# Tuning a nanobody against an MbtH-like protein

The target is an MbtH-like domain-containing protein from Gammaproteobacteria, possibly just one domain of the full protein.

Target sequence: MVVMAEELETRFVVVCNHEQQHALWPAFKPVPAGWQQVKSADSRENCLDYVNRSWTDIRPLSLQAL

Starting binder, a 119-residue nanobody (VHH): QVKLEESGGGLVQAGRSLRLSCAASEHAFSDYRMGWFRQAPGKERESVAVISTSGSYTSYADSVKGRFTISRDNAKKTLYLQMNSLKPEDTAVYYCAAASVYALGDGSWGQGTQVTVSS

A model of the two together, with the target as the first chain:
Amino acid sequence: MVVMAEELETRFVVVCNHEQQHALWPAFKPVPAGWQQVKSADSRENCLDYVNRSWTDIRPLSLQAL
Amino acid sequence: QVKLEESGGGLVQAGRSLRLSCAASEHAFSDYRMGWFRQAPGKERESVAVISTSGSYTSYADSVKGRFTISRDNAKKTLYLQMNSLKPEDTAVYYCAAASVYALGDGSWGQGTQVTVSS
């Protein structure tokens, strides 16, 4: 029973911009300007789950303003 | 760029139901987080319902919770909104929206479909 290192296939982080838009980003790539990492590297599924719970403002992306 | 086309809008009496559809032309439909939004005359566009890429997570505005159901069929590249127990205040143009969870800031809107609920 070996589930070890080969299952550490963390491929993504979650990034967020100042308008609170979220996205998955490859863990090995530098985070682009204007975005900030808000979740540590994890599986695609866990990162998507984070987005589902964290991006709760259901207004449109273009309408997320004060 | 995903292209979105809504259908199923129309005039309906209060208390009745309507089902909206949103067809997408993009082969990678399952990479998109989807939602329904609406805009009544003189009001800002507001979120109605959001669904995750797989459909396993849904979220609703309080004003529609329990009456509306968002769903998707990734094989048919189609998003749905089942609207039950319609009220005059649900009258609005309804928009389908998609946002890629991978391409930063990539999103698209449909052209909208009018829903009018008469008392």

The site on the target spans strand residues such as F12, L24 and W25, a helix running through R44, L48 and N52, and a loop from W55 to R59. Numbering is sequential along each chain and follows no antibody scheme.

Every structure and outcome here is a computer prediction, with no lab measurement behind it. Each variant is built on and compared with the template, meaning the best design so far.

## CDR1 and CDR2 along the target's helix and loop

The first mutation is R33P in CDR1, where the arginine lies against the target's W55 and hydrogen bonds to its backbone. Given R33P, the binder is predicted to bind worse. No reliable pose emerges. Proline cannot donate that hydrogen bond, and it may also strain the CDR.

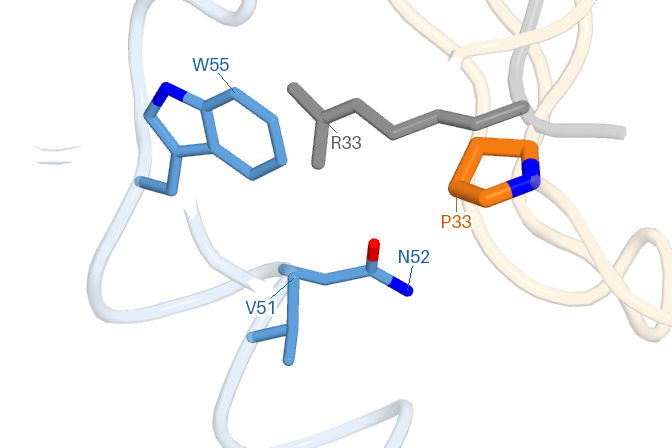
R33P near the target's V51, N52 and W55, with the old side chain gray, the new one orange and target residues blue. Dashes in these pictures mark polar contacts in a single prediction; the discussion ignores those that don't recur across predictions.

V50L changes a CDR2 valine that rests on the target's I58. The mutation does not alter predicted affinity, so the template stays. Leucine keeps that contact and also reaches the target's T56, but a little more hydrocarbon apparently adds nothing useful.

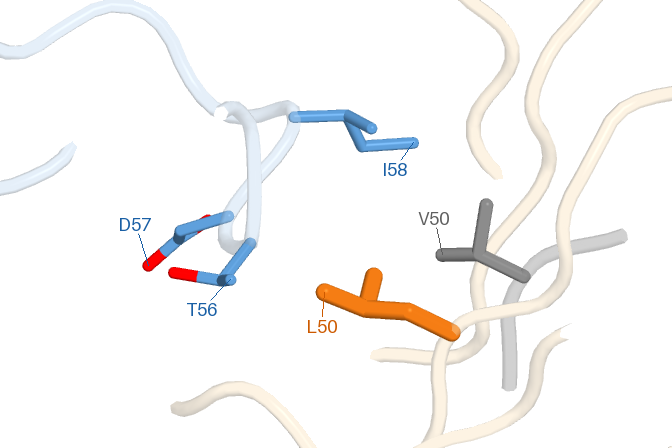
V50L beside the target's T56, D57 and I58.

D31G removes a CDR1 side chain that only grazes the target's R44. Modeling suggests that the binder retains its affinity, and the template is unchanged. Glycine makes no lasting contact, so the aspartate probably contributes little in this pose.

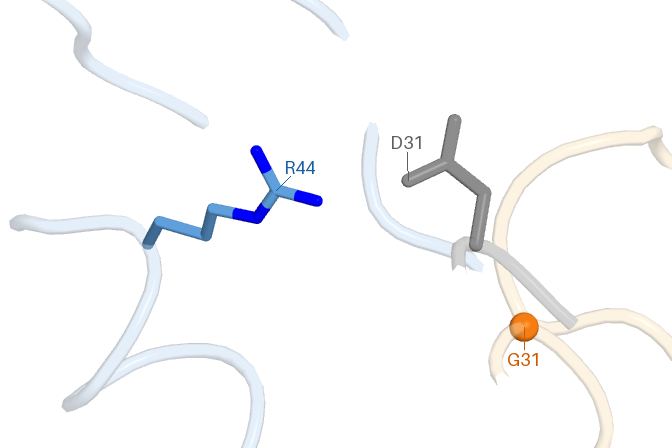
D31G and the target's R44.

## CDR3 and its neighbors at the target's strands

L104K replaces a CDR3 leucine nestled against the target's W25, P32 and W35. Taken on its own, it appears binding-neutral in the prediction and is not kept. Lysine finds no stable partner, and the binder shifts, losing R33's hydrogen bond to the target's W55. In exchange, its D31 forms a salt bridge with the target's R44, while its A103 meets the target's W25 and bonds backbone to backbone with L24. These gains plausibly offset the losses.

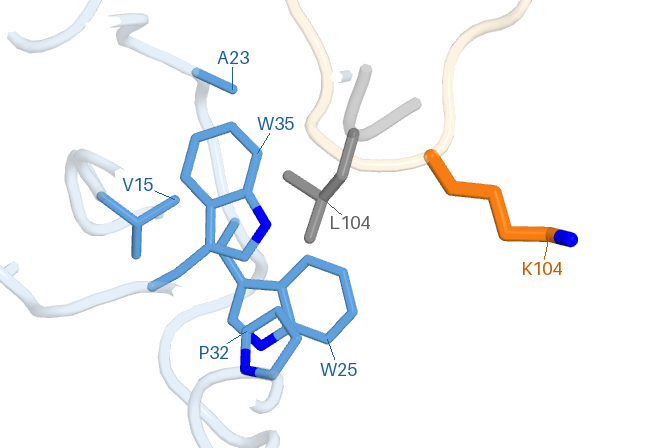
L104K with the target's V15, A23, W25, P32 and W35.

D31Y+R33W+V101E changes the binder's marginal R44 contact, its W55 contact, and a valine that touches the target's L48 and shares a backbone hydrogen bond with L24. Next to the template, this variant is predicted to bind worse. Its placement is uncertain. A charge beside the target's L48 could be costly, as could two new bulky rings, but the effects cannot be separated.

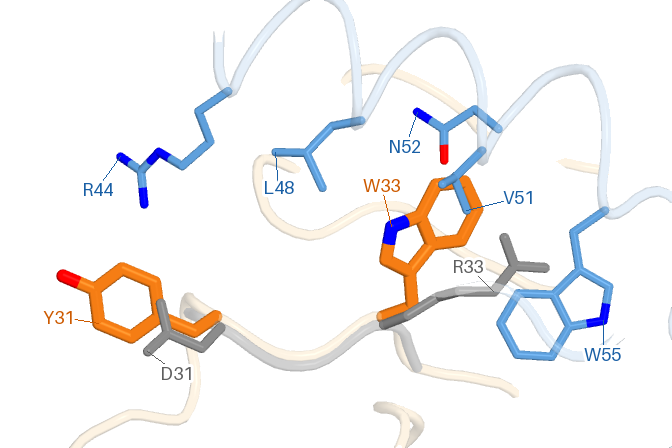
R33W and D31Y laid onto the template's pose, near the target's R44, L48, V51, N52 and W55.

Y102F+L104E+G105I stays within CDR3. The binder's Y102 sits against the target's F12, L24 and R44, hydrogen bonding to the last, while L104 covers the W25/P32/W35 patch and G105 brushes W35. With these mutations, the binder will likely bind worse. The model cannot place it with confidence. The missing hydroxyl, an acid facing nonpolar rings and a stiffer loop are all possible causes.

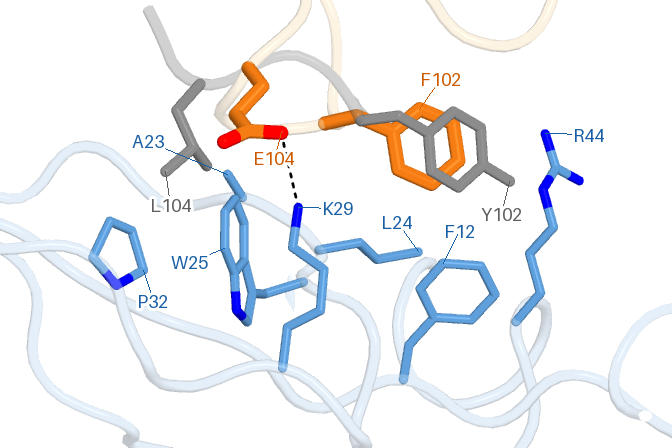
Y102F and L104E with the target's F12, A23, L24, W25, K29, P32 and R44.

V101R+Y102N+G105S revisits three of those residues, which meet the target around L48, F12 and W35, respectively. The change decreases predicted affinity. No dependable pose results, perhaps because two polar side chains now face largely hydrophobic surface.

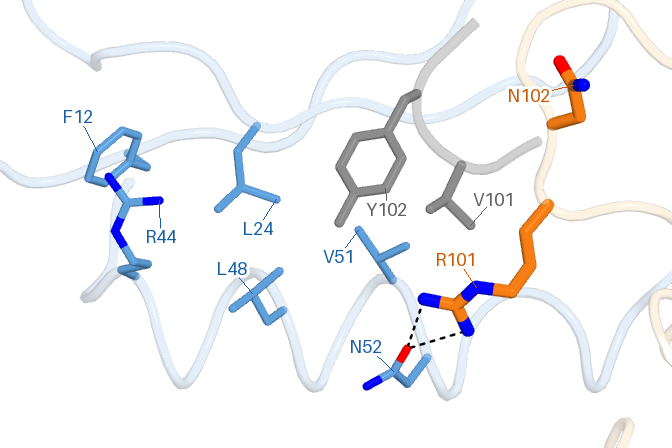
V101R and Y102N near the target's F12, L24, R44, L48, V51 and N52.

Y102R alone removes the ring lying on the target's F12, L24 and R44. Modeling suggests that the binder loses affinity, and again it has no well-defined pose. Here the position is isolated: arginine probably covers the nonpolar surface poorly and brings a like charge close to the target's R44.

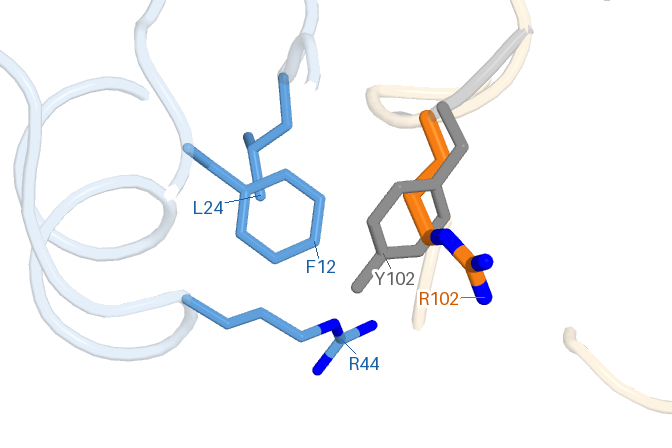
Y102R facing the target's F12, L24 and R44.

V50F+Y102W swaps that same tyrosine along with the valine on the target's I58. Taken together, the pair appears to favor binding in the model, and it becomes the template. The binder's F50 touches the target's I58 and L61, while W102 covers F12 and L24 without the hydrogen bond to R44.

The pose moves, bringing in the D31 salt bridge and the A103 contacts seen with L104K. The binder's F37 leaves the target's I58 and R59, and its L104 leaves W35. Larger aromatic surfaces may explain the gain, though neither mutation can be credited alone.

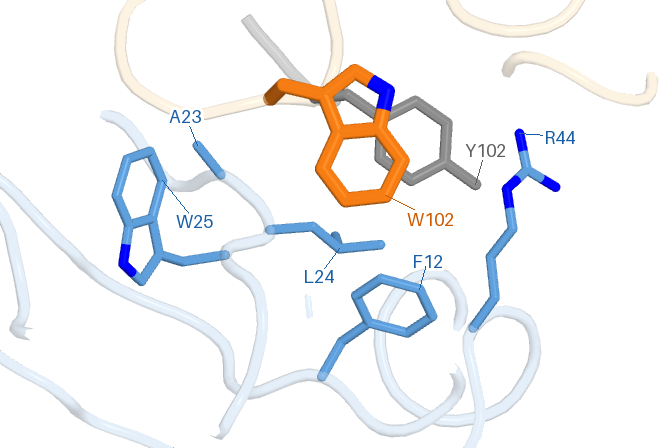
Y102W with the target's F12, A23, L24, W25 and R44.

T53Y+A103G+L104I alters a CDR2 threonine that skims the target's L48, the alanine now bonded to L24 and touching W25 and W35, and the leucine on W25 and P32. Next to the template, the variant is predicted to bind far worse. It has no trustworthy pose. Glycine may loosen CDR3, or tyrosine may crowd the target's helix.

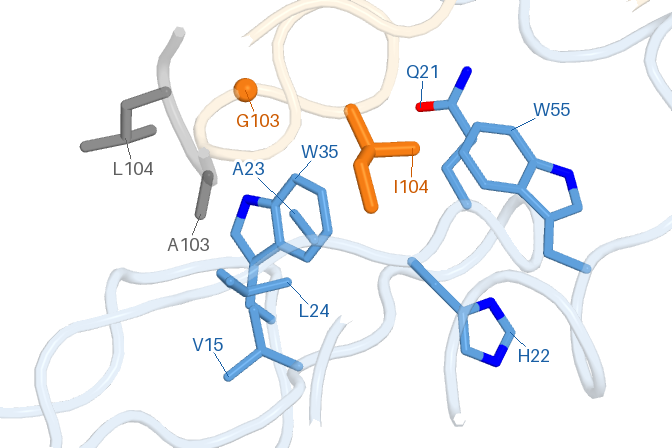
L104I and A103G laid onto the template's pose, near the target's V15, Q21, H22, A23, L24, W35 and W55.

## Around the target's N52 and W55 to I58

F50R+S59R+S108Y replaces the phenylalanine on the target's I58 and L61, a serine at the edge of T56 and I58, and a serine with no regular partner. Given these mutations, the binder will likely bind no differently, so the template stands. Its R50 lies along the target's W55 and D57, its R59 only grazes W55 and T56, and Y108 stays unengaged. Position 50 apparently need not be hydrophobic.

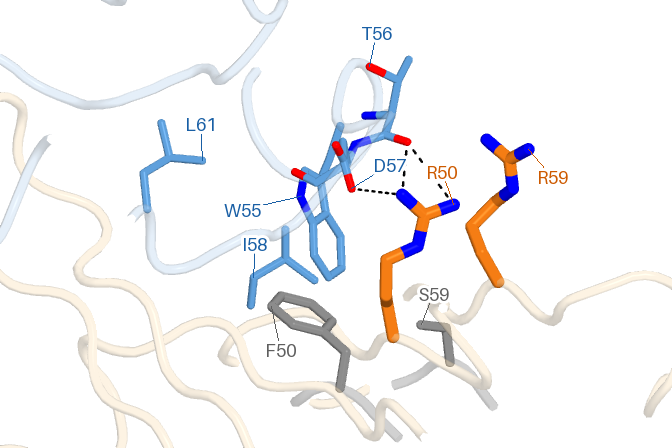
F50R and S59R beside the target's W55, T56, D57, I58 and L61.

In R33T+Y57R+A98T, the original residues rest on the target's W55, rest on its N52 and lightly touch its L61, respectively. The change sharply decreases predicted affinity. No convincing pose is found. Threonine may cover the target's W55 too thinly, and arginine may be a poor substitute for the ring on N52.

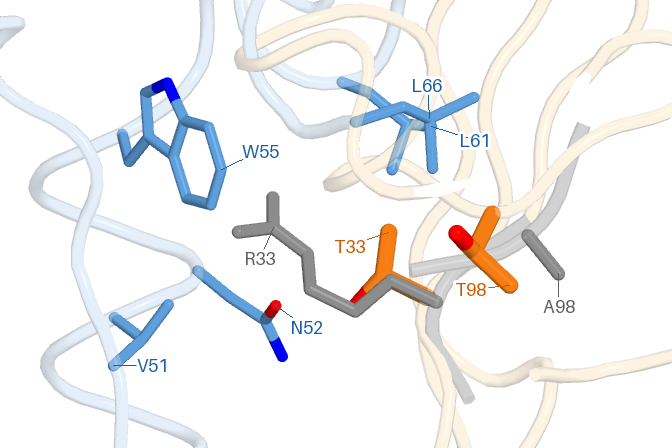
R33T and A98T laid onto the template's pose, near the target's V51, N52, W55, L61 and L66.

Y57N+A103L+G107S changes the tyrosine on the target's N52, the alanine against L24, W25 and W35, and a glycine with no consistent contact. Modeling suggests that the binder loses a great deal of affinity, and its position is unresolved. Leucine could be too large so close to the target's strand, although losing the tyrosine is also a suspect.

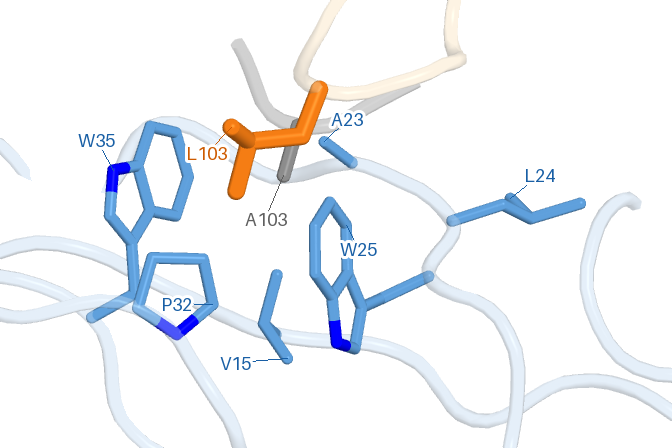
A103L with the target's V15, A23, L24, W25, P32 and W35.

D31T+R33I+S59H replaces the aspartate now paired with the target's R44, the arginine on W55, and the serine bordering T56 and I58. As a set, these appear to strongly disfavor binding in the model. No firm pose remains. The salt bridge may matter in this template, but no single mutation can be blamed.

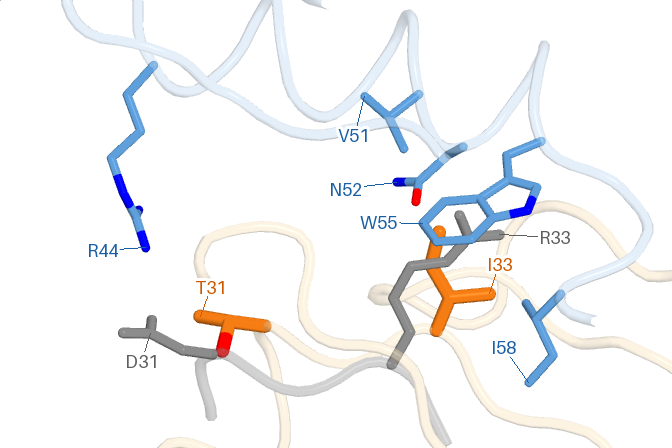
R33I and D31T near the target's R44, V51, N52, W55 and I58.

R33I+F50N+S56R again replaces the arginine on the target's W55, along with the phenylalanine on I58 and L61 and a serine that has no steady partner. Next to the template, this variant is predicted to bind better, and it takes over.

The binder's I33 contacts the target's W55 and I58. Its N50 lies against the target's T56 and D57 and hydrogen bonds to the backbone of T56 and I58, while R56 stays free. The pose shifts again: the binder's F37 returns to the target's I58 and R59, and its R45 gains a backbone hydrogen bond to that R59. The D31 salt bridge goes, as do A103's contacts with the target's L24 and W25.

The likely logic is that isoleucine covers the target loop's nonpolar side chains while asparagine satisfies its backbone. Since R33I is also in the previous variant, its company evidently matters.

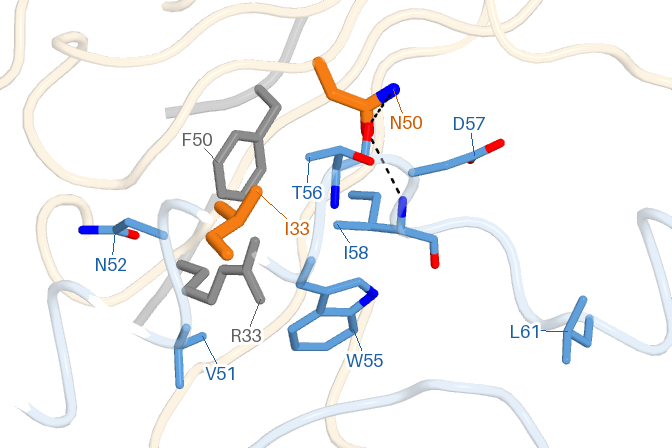
R33I and F50N with the target's V51, N52, W55, T56, D57, I58 and L61.

N50V restores the starting valine in place of the asparagine bonded to the target's T56 and I58 backbone. Given this mutation, the binder will likely bind far worse, so N50 stays. Valine only rests on the target's I58, and the binder's S59 also loses a hydrogen bond to the backbone of T56. This single change supports the idea that the polar network is important in this template.

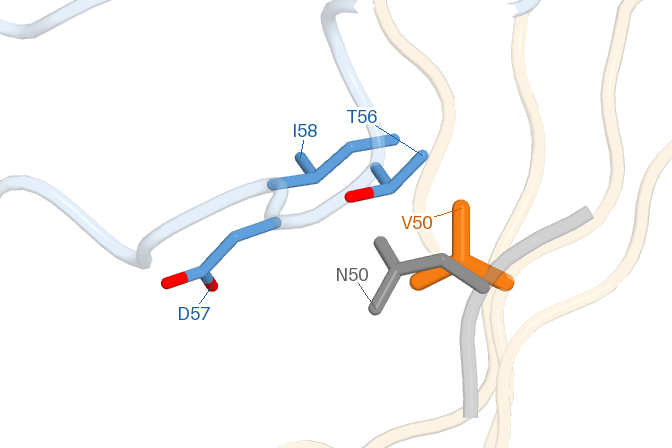
N50V beside the target's T56, D57 and I58.

S54N changes a CDR2 serine with no persistent target contact. The mutation increases predicted affinity and is kept. The new asparagine only brushes the target's N52, which is too little to explain the gain.

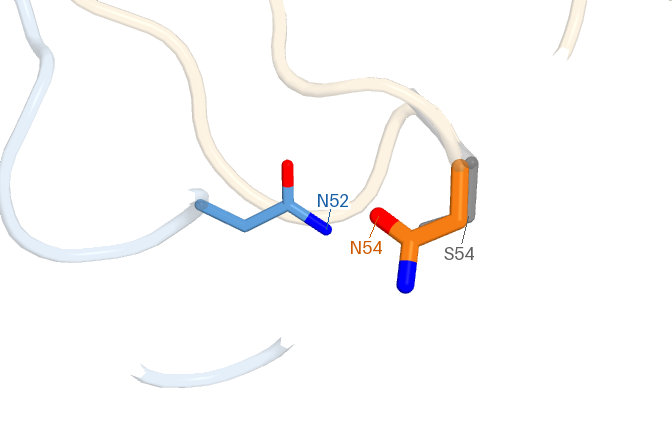
S54N and the target's N52.

## The whole interface

The best design carries R33I+V50N+S54N+S56R+Y102W. It is predicted to bind far better than the starting nanobody, with a confidently modeled interface.

Final sequence: QVKLEESGGGLVQAGRSLRLSCAASEHAFSDYIMGWFRQAPGKERESVANISTNGRYTSYADSVKGRFTISRDNAKKTLYLQMNSLKPEDTAVYYCAAASVWALGDGSWGQGTQVTVSS

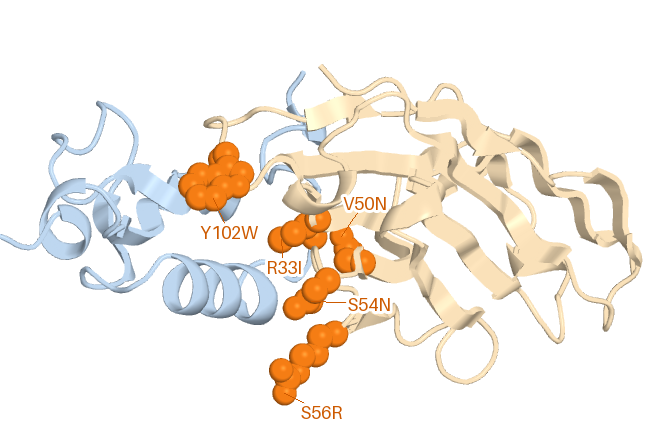
The final complex, with the target pale blue, the binder pale orange and side chains that differ from the start as orange spheres.

At the target's W55 to R59 loop, the predictions favor hydrogen bonds surrounded by nonpolar packing. Binder N50 has the clearest support, bonding to the loop's backbone with help from S59, while framework S47 bonds to the target's D57. The binder's I33, F37, A99 and W109 supply the packing.

Along the target's helix, the favored design offers polar groups and a ring. Its T53 hydrogen bonds to the target's N52, and its Y57 lies on N52 and R53 while bonding to D49. Asparagine is preferred to serine at binder position 54.

At the strands, the predictions favor a large aromatic at binder position 102 over the target's F12 and L24, next to a nonpolar V101 whose backbone pairs with L24. The binder's L104 covers the target's W25, P32 and W35, although lysine is tolerated there in the starting design.

The clearest things to avoid in the binder are proline at 33, arginine at 102 and valine at 50 once the polar network is in place. Charges at 101 and replacements of Y57 or A103 also fare poorly in the predictions, but they appear only alongside other mutations, so those warnings are less certain.